A phenylalanine sat midway along one helix of the target site, with hydrophobic side chains on one flank and glutamates on the other. The target was a bacterial mobilisation domain-containing protein from Arcobacteraceae, and the binder was an 84-residue helical minibinder. All structures and binding effects here were computed, and experiments might show otherwise.

Target sequence: MSKDKYLRRHFYMDEDSLKSLSKLEKKYKKTGSMIVRNLLNKRASLKTLKFLEKQIQTNKKTQLLVSRLPNNINQIAHNLNEGAHNFDEYKFYEITEEFKDEVKELIFELRYNTRLLEEII

Starting binder: NRLLERAKKIADFALEQADKHGPDNGKSKTLTKAAQKLRDFIDDLADELDDDDDDDDDDDFTPEQLIKLFQAVLAVLLLLLALA

Predicted structure:
Amino acid sequence: MSKDKYLRRHFYMDEDSLKSLSKLEKKYKKTGSMIVRNLLNKRASLKTLKFLEKQIQTNKKTQLLVSRLPNNINQIAHNLNEGAHNFDEYKFYEITEEFKDEVKELIFELRYNTRLLEEII
Amino acid sequence: NRLLERAKKIADFALEQADKHGPDNGKSKTLTKAAQKLRDFIDDLADELDDDDDDDDDDDFTPEQLIKLFQAVLAVLLLLLALA
Repeated sequence: MSKDKYLRRHFYMDEDSLKSLSKLEKKYKKTGSMIVRNLLNKRASLKTLKFLEKQIQTNKKTQLLVSRLPNNINQIAHNLNEGAHNFDEYKFYEITEEFKDEVKELIFELRYNTRLLEEII
Repeated sequence: NRLLERAKKIADFALEQADKHGPDNGKSKTLTKAAQKLRDFIDDLADELDDDDDDDDDDDFTPEQLIKLFQAVLAVLLLLLALA
């Protein structure tokens, strides 16, 4: 019954097409049959798969680069508060904490979106 | 966008502090330049988001935009530390 869900057809494919299909199988960890069905049905086209992989790599790069910012902001604020009374320290603390909170929220969203994207592909 | 609003508050605070330390202070001049560049960059980013009014959920920044924004904010904060 599960095999009857899919009808078998065979095609001649040139060497370049077979190489491309094998490359897609390895890169996206999907069977050749699934890749062909998705391409024909446009549910997970080659363009869509490439776009999702690019989004995953972009999110991981962004997460790595921004993950240090909350600690850097804390270090700057700590050093400034220890040695400086030229500023309104309460206002400085408030604006830096508000910015730090937005950075932390962005980091959480990037991690969450990265996990969702990895589950799709 | 709240991220841009928070960054703008930092830039405005830096401009206020630079003004308080006087126009002949070299650190104040450097801080003013950095804060103004940050504000100009924030305004550019905000304009890009507003131009896509028909596209909901297109307020995501590219990684390059985020890196530049955060680098500009950190530069302003470090210059504030040097002014203190």

Each step was compared with the reference, the best design up to that point. Swaps always refer to the binder.

## Step 1: L3G

L3, near the start of the binder's first helix, rested against that phenylalanine, target F99. With glycine there, the design was predicted to bind more weakly. No reliable placement emerged, perhaps because glycine both removed a hydrophobic contact and loosened the helix.

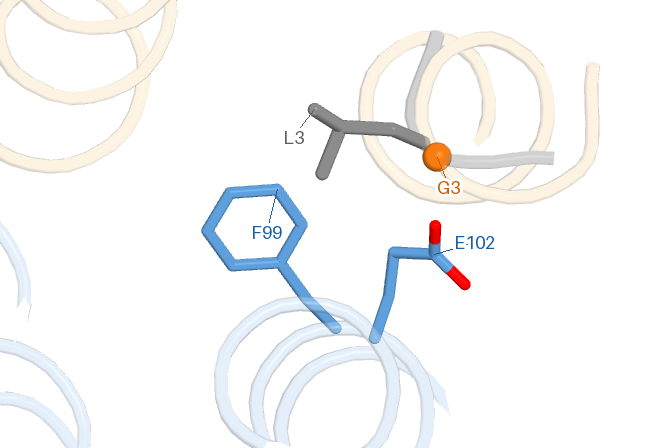
L3G is shown near target F99 and E102, with the old side chain gray, the new one orange and target residues blue. Dashes in these pictures mark polar contacts in a single prediction; some don't hold up in repeat predictions, and the text doesn't count them.

## Step 2: L81V

L81, late in the third helix, touched target N79 and L80. The modelled interaction got much stronger with valine, and this design became the reference.

V81 kept those neighbours and added target I76. Elsewhere, binder F13, H21 and L77 reached target D88, N86 and I73, respectively, while K9 left target I95 and E16 lost its salt bridge to target K91. The shorter side chain probably let this end of the binder settle more snugly.

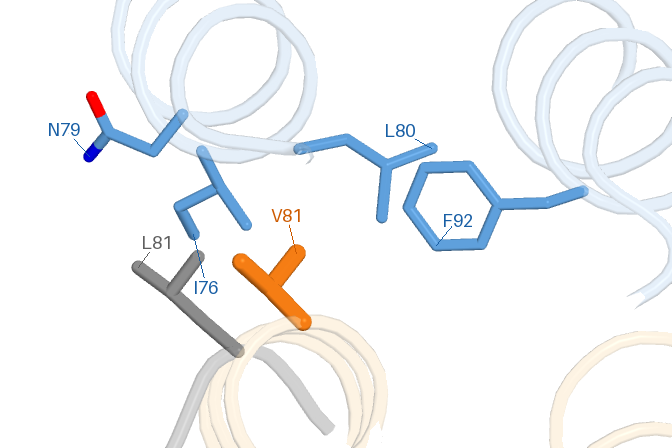
L81V is shown with target I76, N79, L80 and F92.

## Step 3: R2Q, R6G, K9R, I10K

In the first helix, R2 and K9 formed salt bridges with target E102 and E98, respectively. R6 lay against target E98 and F99, and I10 against I95 and F99. Together the swaps were predicted to destabilize the complex severely, leaving its geometry uncertain. Charge in a hydrophobic spot and glycine within a helix were both plausible causes.

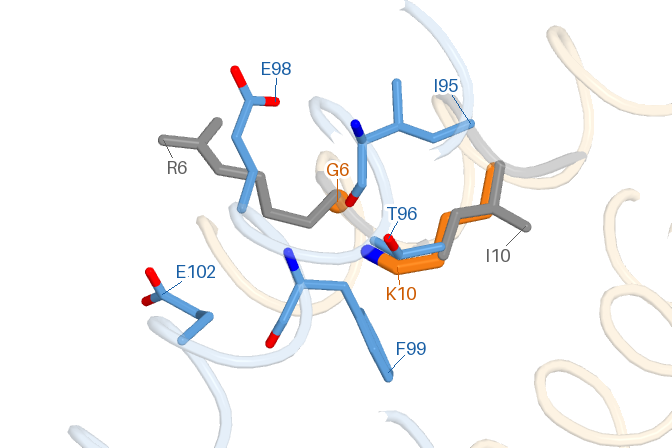
I10K and R6G, laid onto the earlier pose, are shown with target I95, E98 and F99.

## Step 4: L3Y, E64D, F70W, V73M

L3 touched target F99 and E102. In the third helix, E64 paired with target K61, V73 met F99, and F70 nestled among V66, L69, F99 and V103. This variant ranked far worse, with no dependable binding arrangement. Larger side chains converging on target F99 may have crowded it.

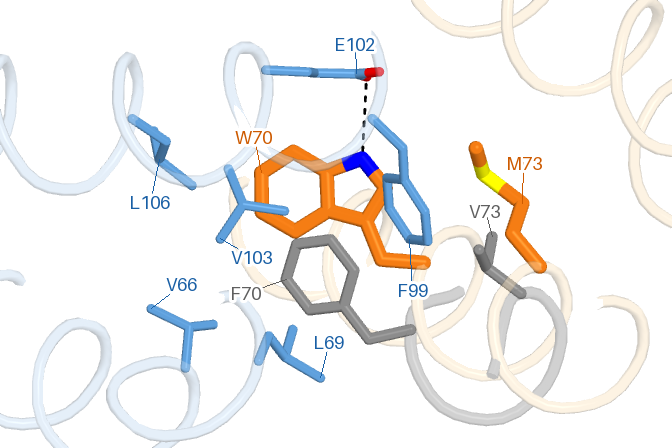
F70W and V73M are shown with target V66, L69, F99 and V103.

## Step 5: L45V

L45, in the second helix, had no lasting contact with the target. Predicted binding was essentially unchanged, and the reference stayed. Valine also lay away from the interface, which likely explained the indifference.

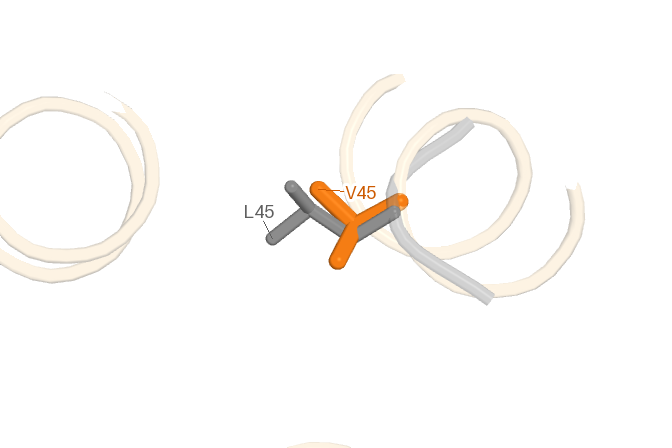
L45V is shown with no target residue close enough to draw.

## Step 6: I10F, L77I, L78V, A84D

I10 met target I95 and F99, while L77 sat among I73, I76, F92 and T96. L78 touched target I76, and A84, at the binder's tip, touched F87. The swaps were predicted to diminish binding sharply, and the binder could not be placed with confidence. Added bulk, branching near the helix backbone or charge beside an aromatic ring could each have contributed.

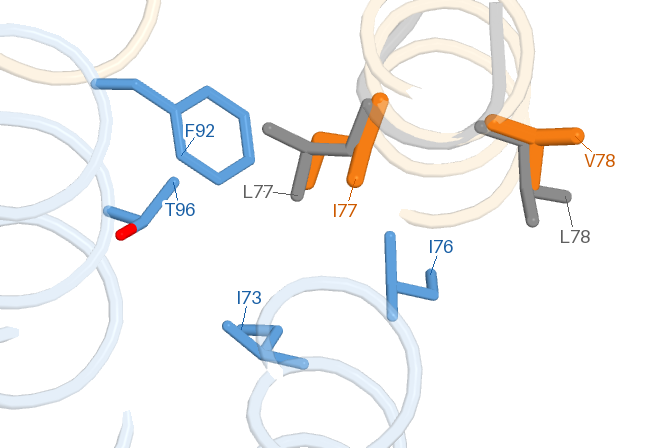
L77I and L78V, overlaid on the earlier pose, are shown with target I73, I76, F92 and T96.

## Step 7: L77F

This swap enlarged the leucine surrounded by target I73, I76, F92 and T96. The modelled interaction got weaker.

F77 kept the same neighbours. Binder E16 regained target K91 and P63 touched T62, but A7 lost F99. The rigid ring may have nudged the helices out of their best fit, though the contacts alone did not settle this.

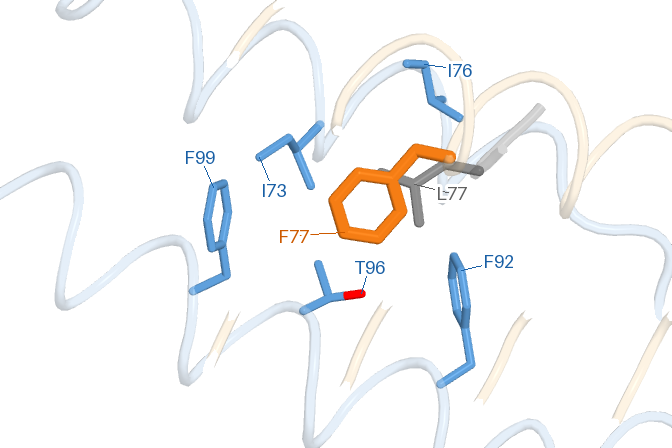
L77F is shown among target I73, I76, F92, T96 and F99.

## Step 8: F70M

Methionine replaced the ring lying among target V66, L69, F99 and V103. The design ranked about the same and was not kept.

M70 retained all but target V66. Binder E16 regained its salt bridge, R2 lost its own, and L77 left target T96. A flexible hydrophobic chain could apparently stand in for the aromatic ring.

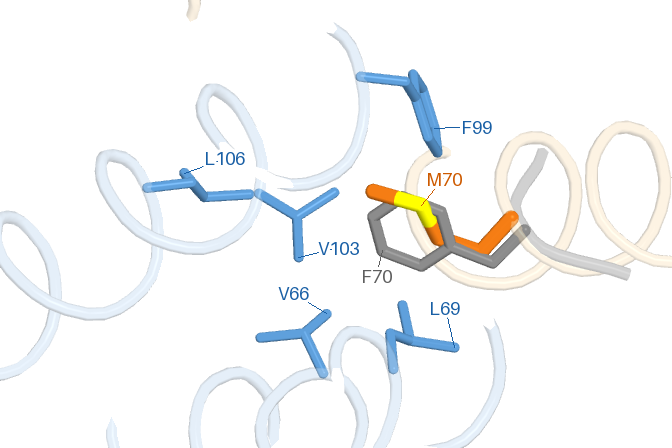
F70M is shown with target V66, L69, F99, V103 and L106.

## Step 9: R2L, Q17F, L66Y, V81D

R2 paired with target E102, Q17 touched F87, L66 touched L106, and V81 lay against I76, N79 and L80. The variant was predicted to bind far more weakly, and its position was unresolved. Aspartate was a natural suspect, since shielding a charge from water against hydrophobic residues is costly, but it was not tested alone.

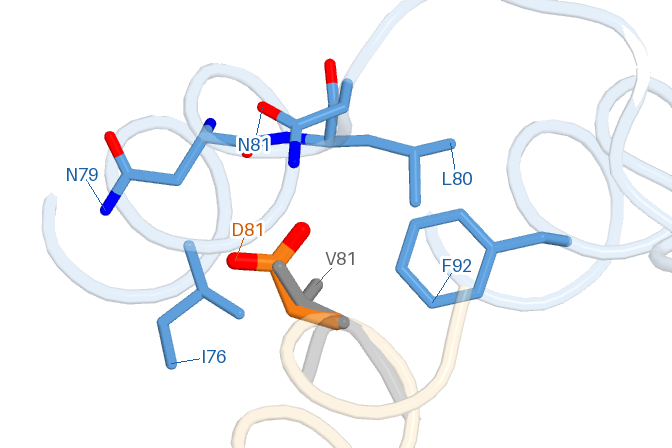
V81D, laid onto the earlier pose, is shown with target I76, N79, L80 and F92.

## Step 10: Q17H

Q17, in the first helix, leaned on F87 in the target's loop. Histidine left the modelled interaction about as strong, so glutamine stayed. H17 still met that ring, although binder H21 lost target N86. Either polar side chain seemed able to cover this edge.

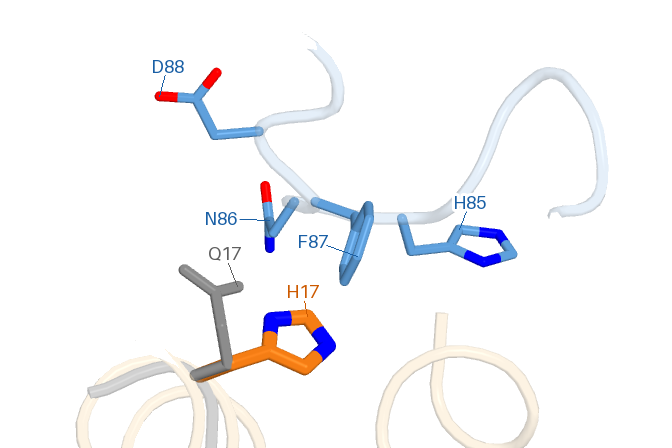
Q17H is shown beside target H85, N86, F87 and D88.

## Step 11: L3Q, I10S, I67Y, L80I

L3 and I10 both touched target F99, along with E102 and I95, respectively. I67 met target L65, and binder L80 met F87 and F92. A large loss of binding was predicted, with no trustworthy model of the complex. Making positions 3 and 10 polar may have stripped hydrophobic cover from target F99, though the other swaps could also have mattered.

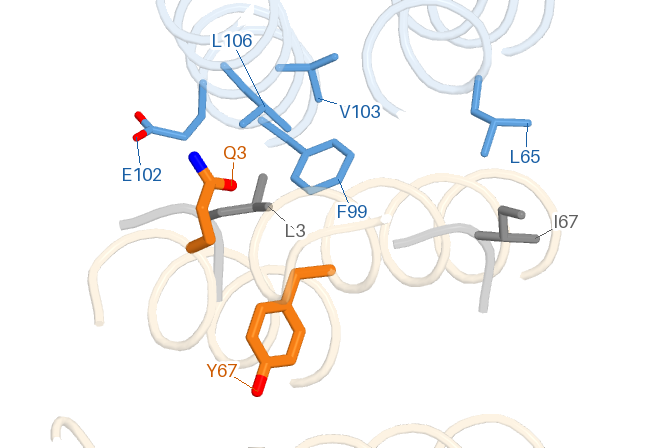
L3Q and I67Y, overlaid on the earlier pose, are shown with target L65, F99 and E102.

## Step 12: R6K, I67Q, L78E, L80A

R6 lay against target E98 and F99. In the third helix, I67 touched target L65, L78 touched I76, and L80 touched F87 and F92. The set was predicted to stabilize the complex, and all four swaps passed into the new reference.

K6 kept arginine's neighbours, reached target E102 and formed a salt bridge with E98. Q67 and E78 held their contacts, while A80 kept only target F87. Binder V81 now reached target F92, L74 reached N72, and E16 paired with K91 again. Better charge pairing and closer seating were possible explanations, but no single swap could be credited.

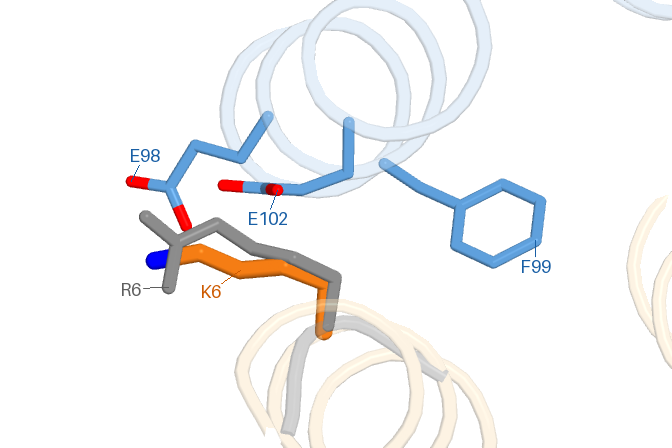
R6K is shown with target E98, F99 and E102.

## Step 13: R2H, L3W, K6E, A80L

R2 touched target E102, L3 touched F99 and E102, K6 paired with E98, and A80 met F87. Predicted binding hardly moved, and the reference stood.

H2 and W3 touched target E102, but W3 missed F99, and E6 put like charges together at E98. Binder L80 reached target F92 as well as F87. F70 traded target V103 for L106, which L66 lost. Gains may have offset losses, or the salt bridge at position 6 may have mattered little.

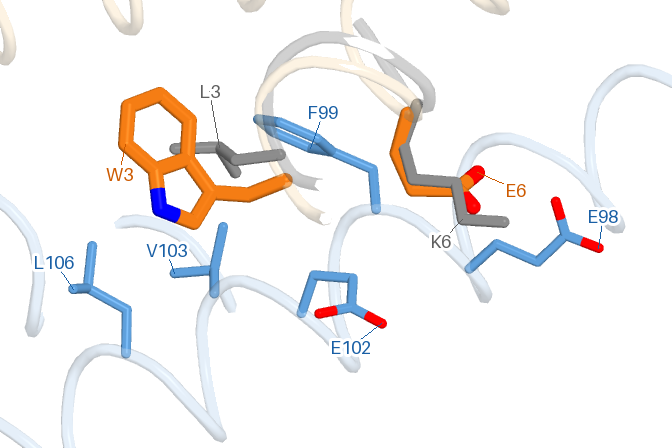
K6E and L3W are shown with target E98, F99, E102 and L106.

## Step 14: E78R

This swap reversed the charge of a residue touching target I76. It made no appreciable difference to the ranking, and glutamate stayed. R78 also met I76, suggesting that the contact used the side chain's carbon stem and left its charged tip in water.

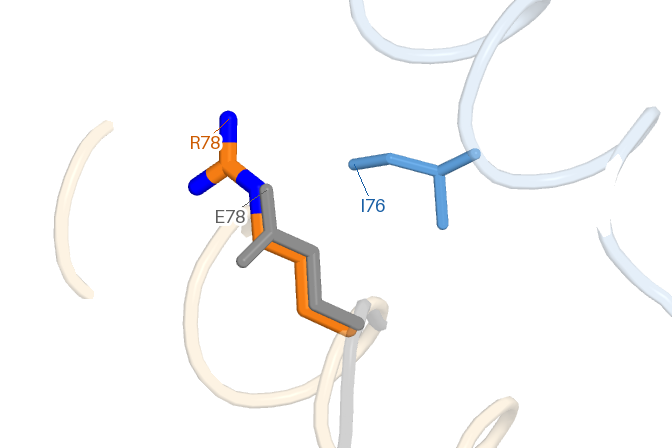
E78R is shown beside target I76.

## Step 15: A7E, K9M, F70L, A80V

A7 touched target F99, K9 paired with E98, F70 filled the patch around V66, L69, F99 and V103, and A80 met F87. The modelled interaction got much weaker, and no convincing arrangement was found. Glutamate may have been too large and charged for the spot beside target F99, but the other swaps could not be cleared.

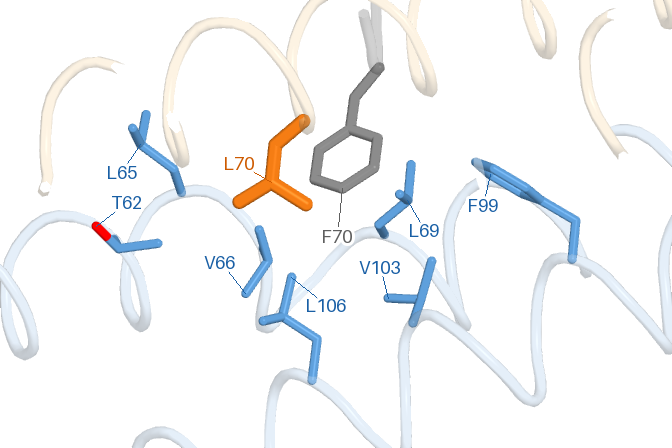
F70L, laid onto the earlier pose, is shown with target V66, L69, F99 and V103.

## Step 16: L66I

L66, early in the third helix, touched target L106. Isoleucine was predicted to bind about equally well and was not carried forward. I66 met target T62 instead, so one peripheral contact seemingly replaced another.

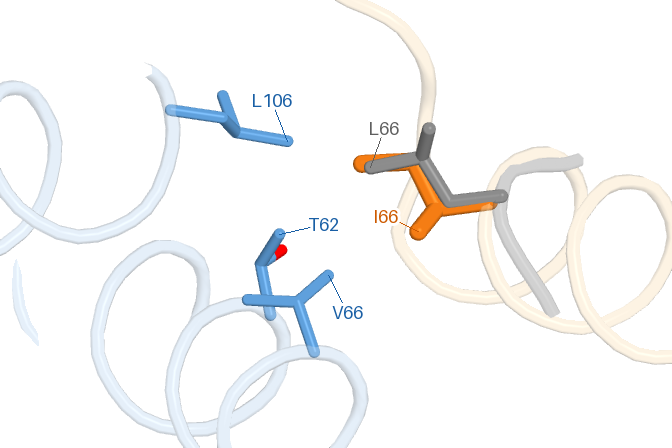
L66I is shown with target T62, V66 and L106.

## Step 17: L3M, L77V, E78M, V81A

L3 touched target F99 and E102, and E78 touched I76. L77 sat among target I73, I76, F92 and T96, and V81 among I76, N79, L80 and F92. These swaps were predicted to diminish binding.

M3 added target L106 and M78 kept I76. However, V77 lost target I73, and A81 only grazed I76, L80 and F92. Binder P63 and L74 also left target K61 and I76, respectively. Shrinking positions 77 and 81 together probably left this region underfilled.

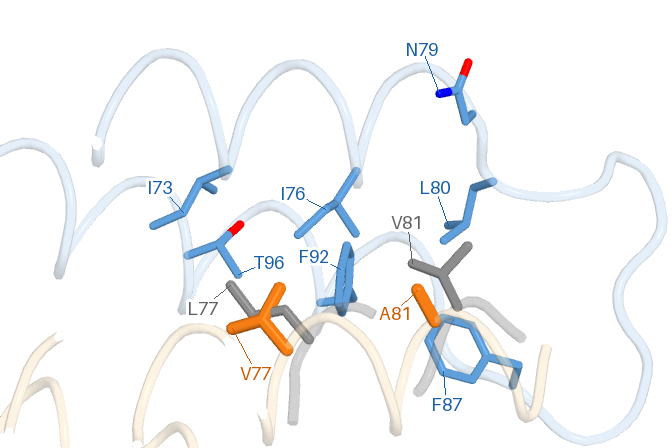
L77V and V81A are shown with target I73, I76, L80 and F92.

## What the target wants

The best design came from step 12. It carried R6K, I67Q, L78E, L80A and L81V, ranked far better than the start, and had a confidently modelled interface.

Final binder: NRLLEKAKKIADFALEQADKHGPDNGKSKTLTKAAQKLRDFIDDLADELDDDDDDDDDDDFTPEQLQKLFQAVLAVLELAVALA

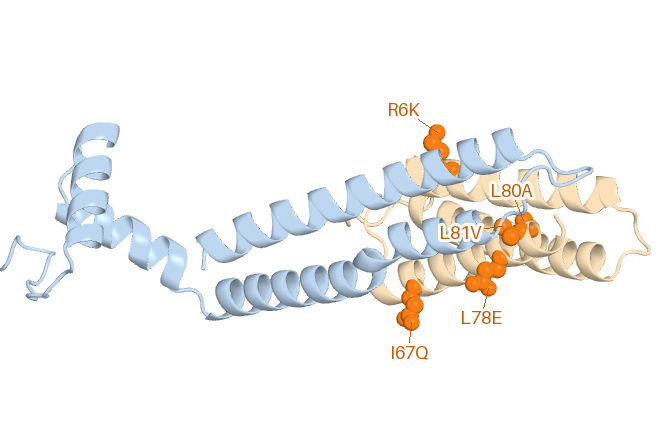
The final complex is shown with the target pale blue, the binder pale orange and the changed side chains as orange spheres.

The predictions favored hydrophobic cover for target F99, supplied by binder L3, A7, I10, F70 and V73, with methionine also accepted at 70. Toward the target's loop, where binder F13 lay against F87 and F92, size mattered. Valine was preferred to leucine at 81, the largest isolated gain, and leucine to phenylalanine at 77.

The edges were more permissive. Position 17 took glutamine or histidine, 66 took leucine or isoleucine, and 78 took either charge. Binder K6 and K9 complemented target E98, while E16 and E64 paired with K91 and K61, though no salt bridge was shown to be essential.

The predictions argued against glycine at 3 and an aromatic ring at 77. More tentatively, since these swaps came in groups, they disfavored crowding target F99, placing charge at 7, 10 or 81, and shrinking 77 and 81 together.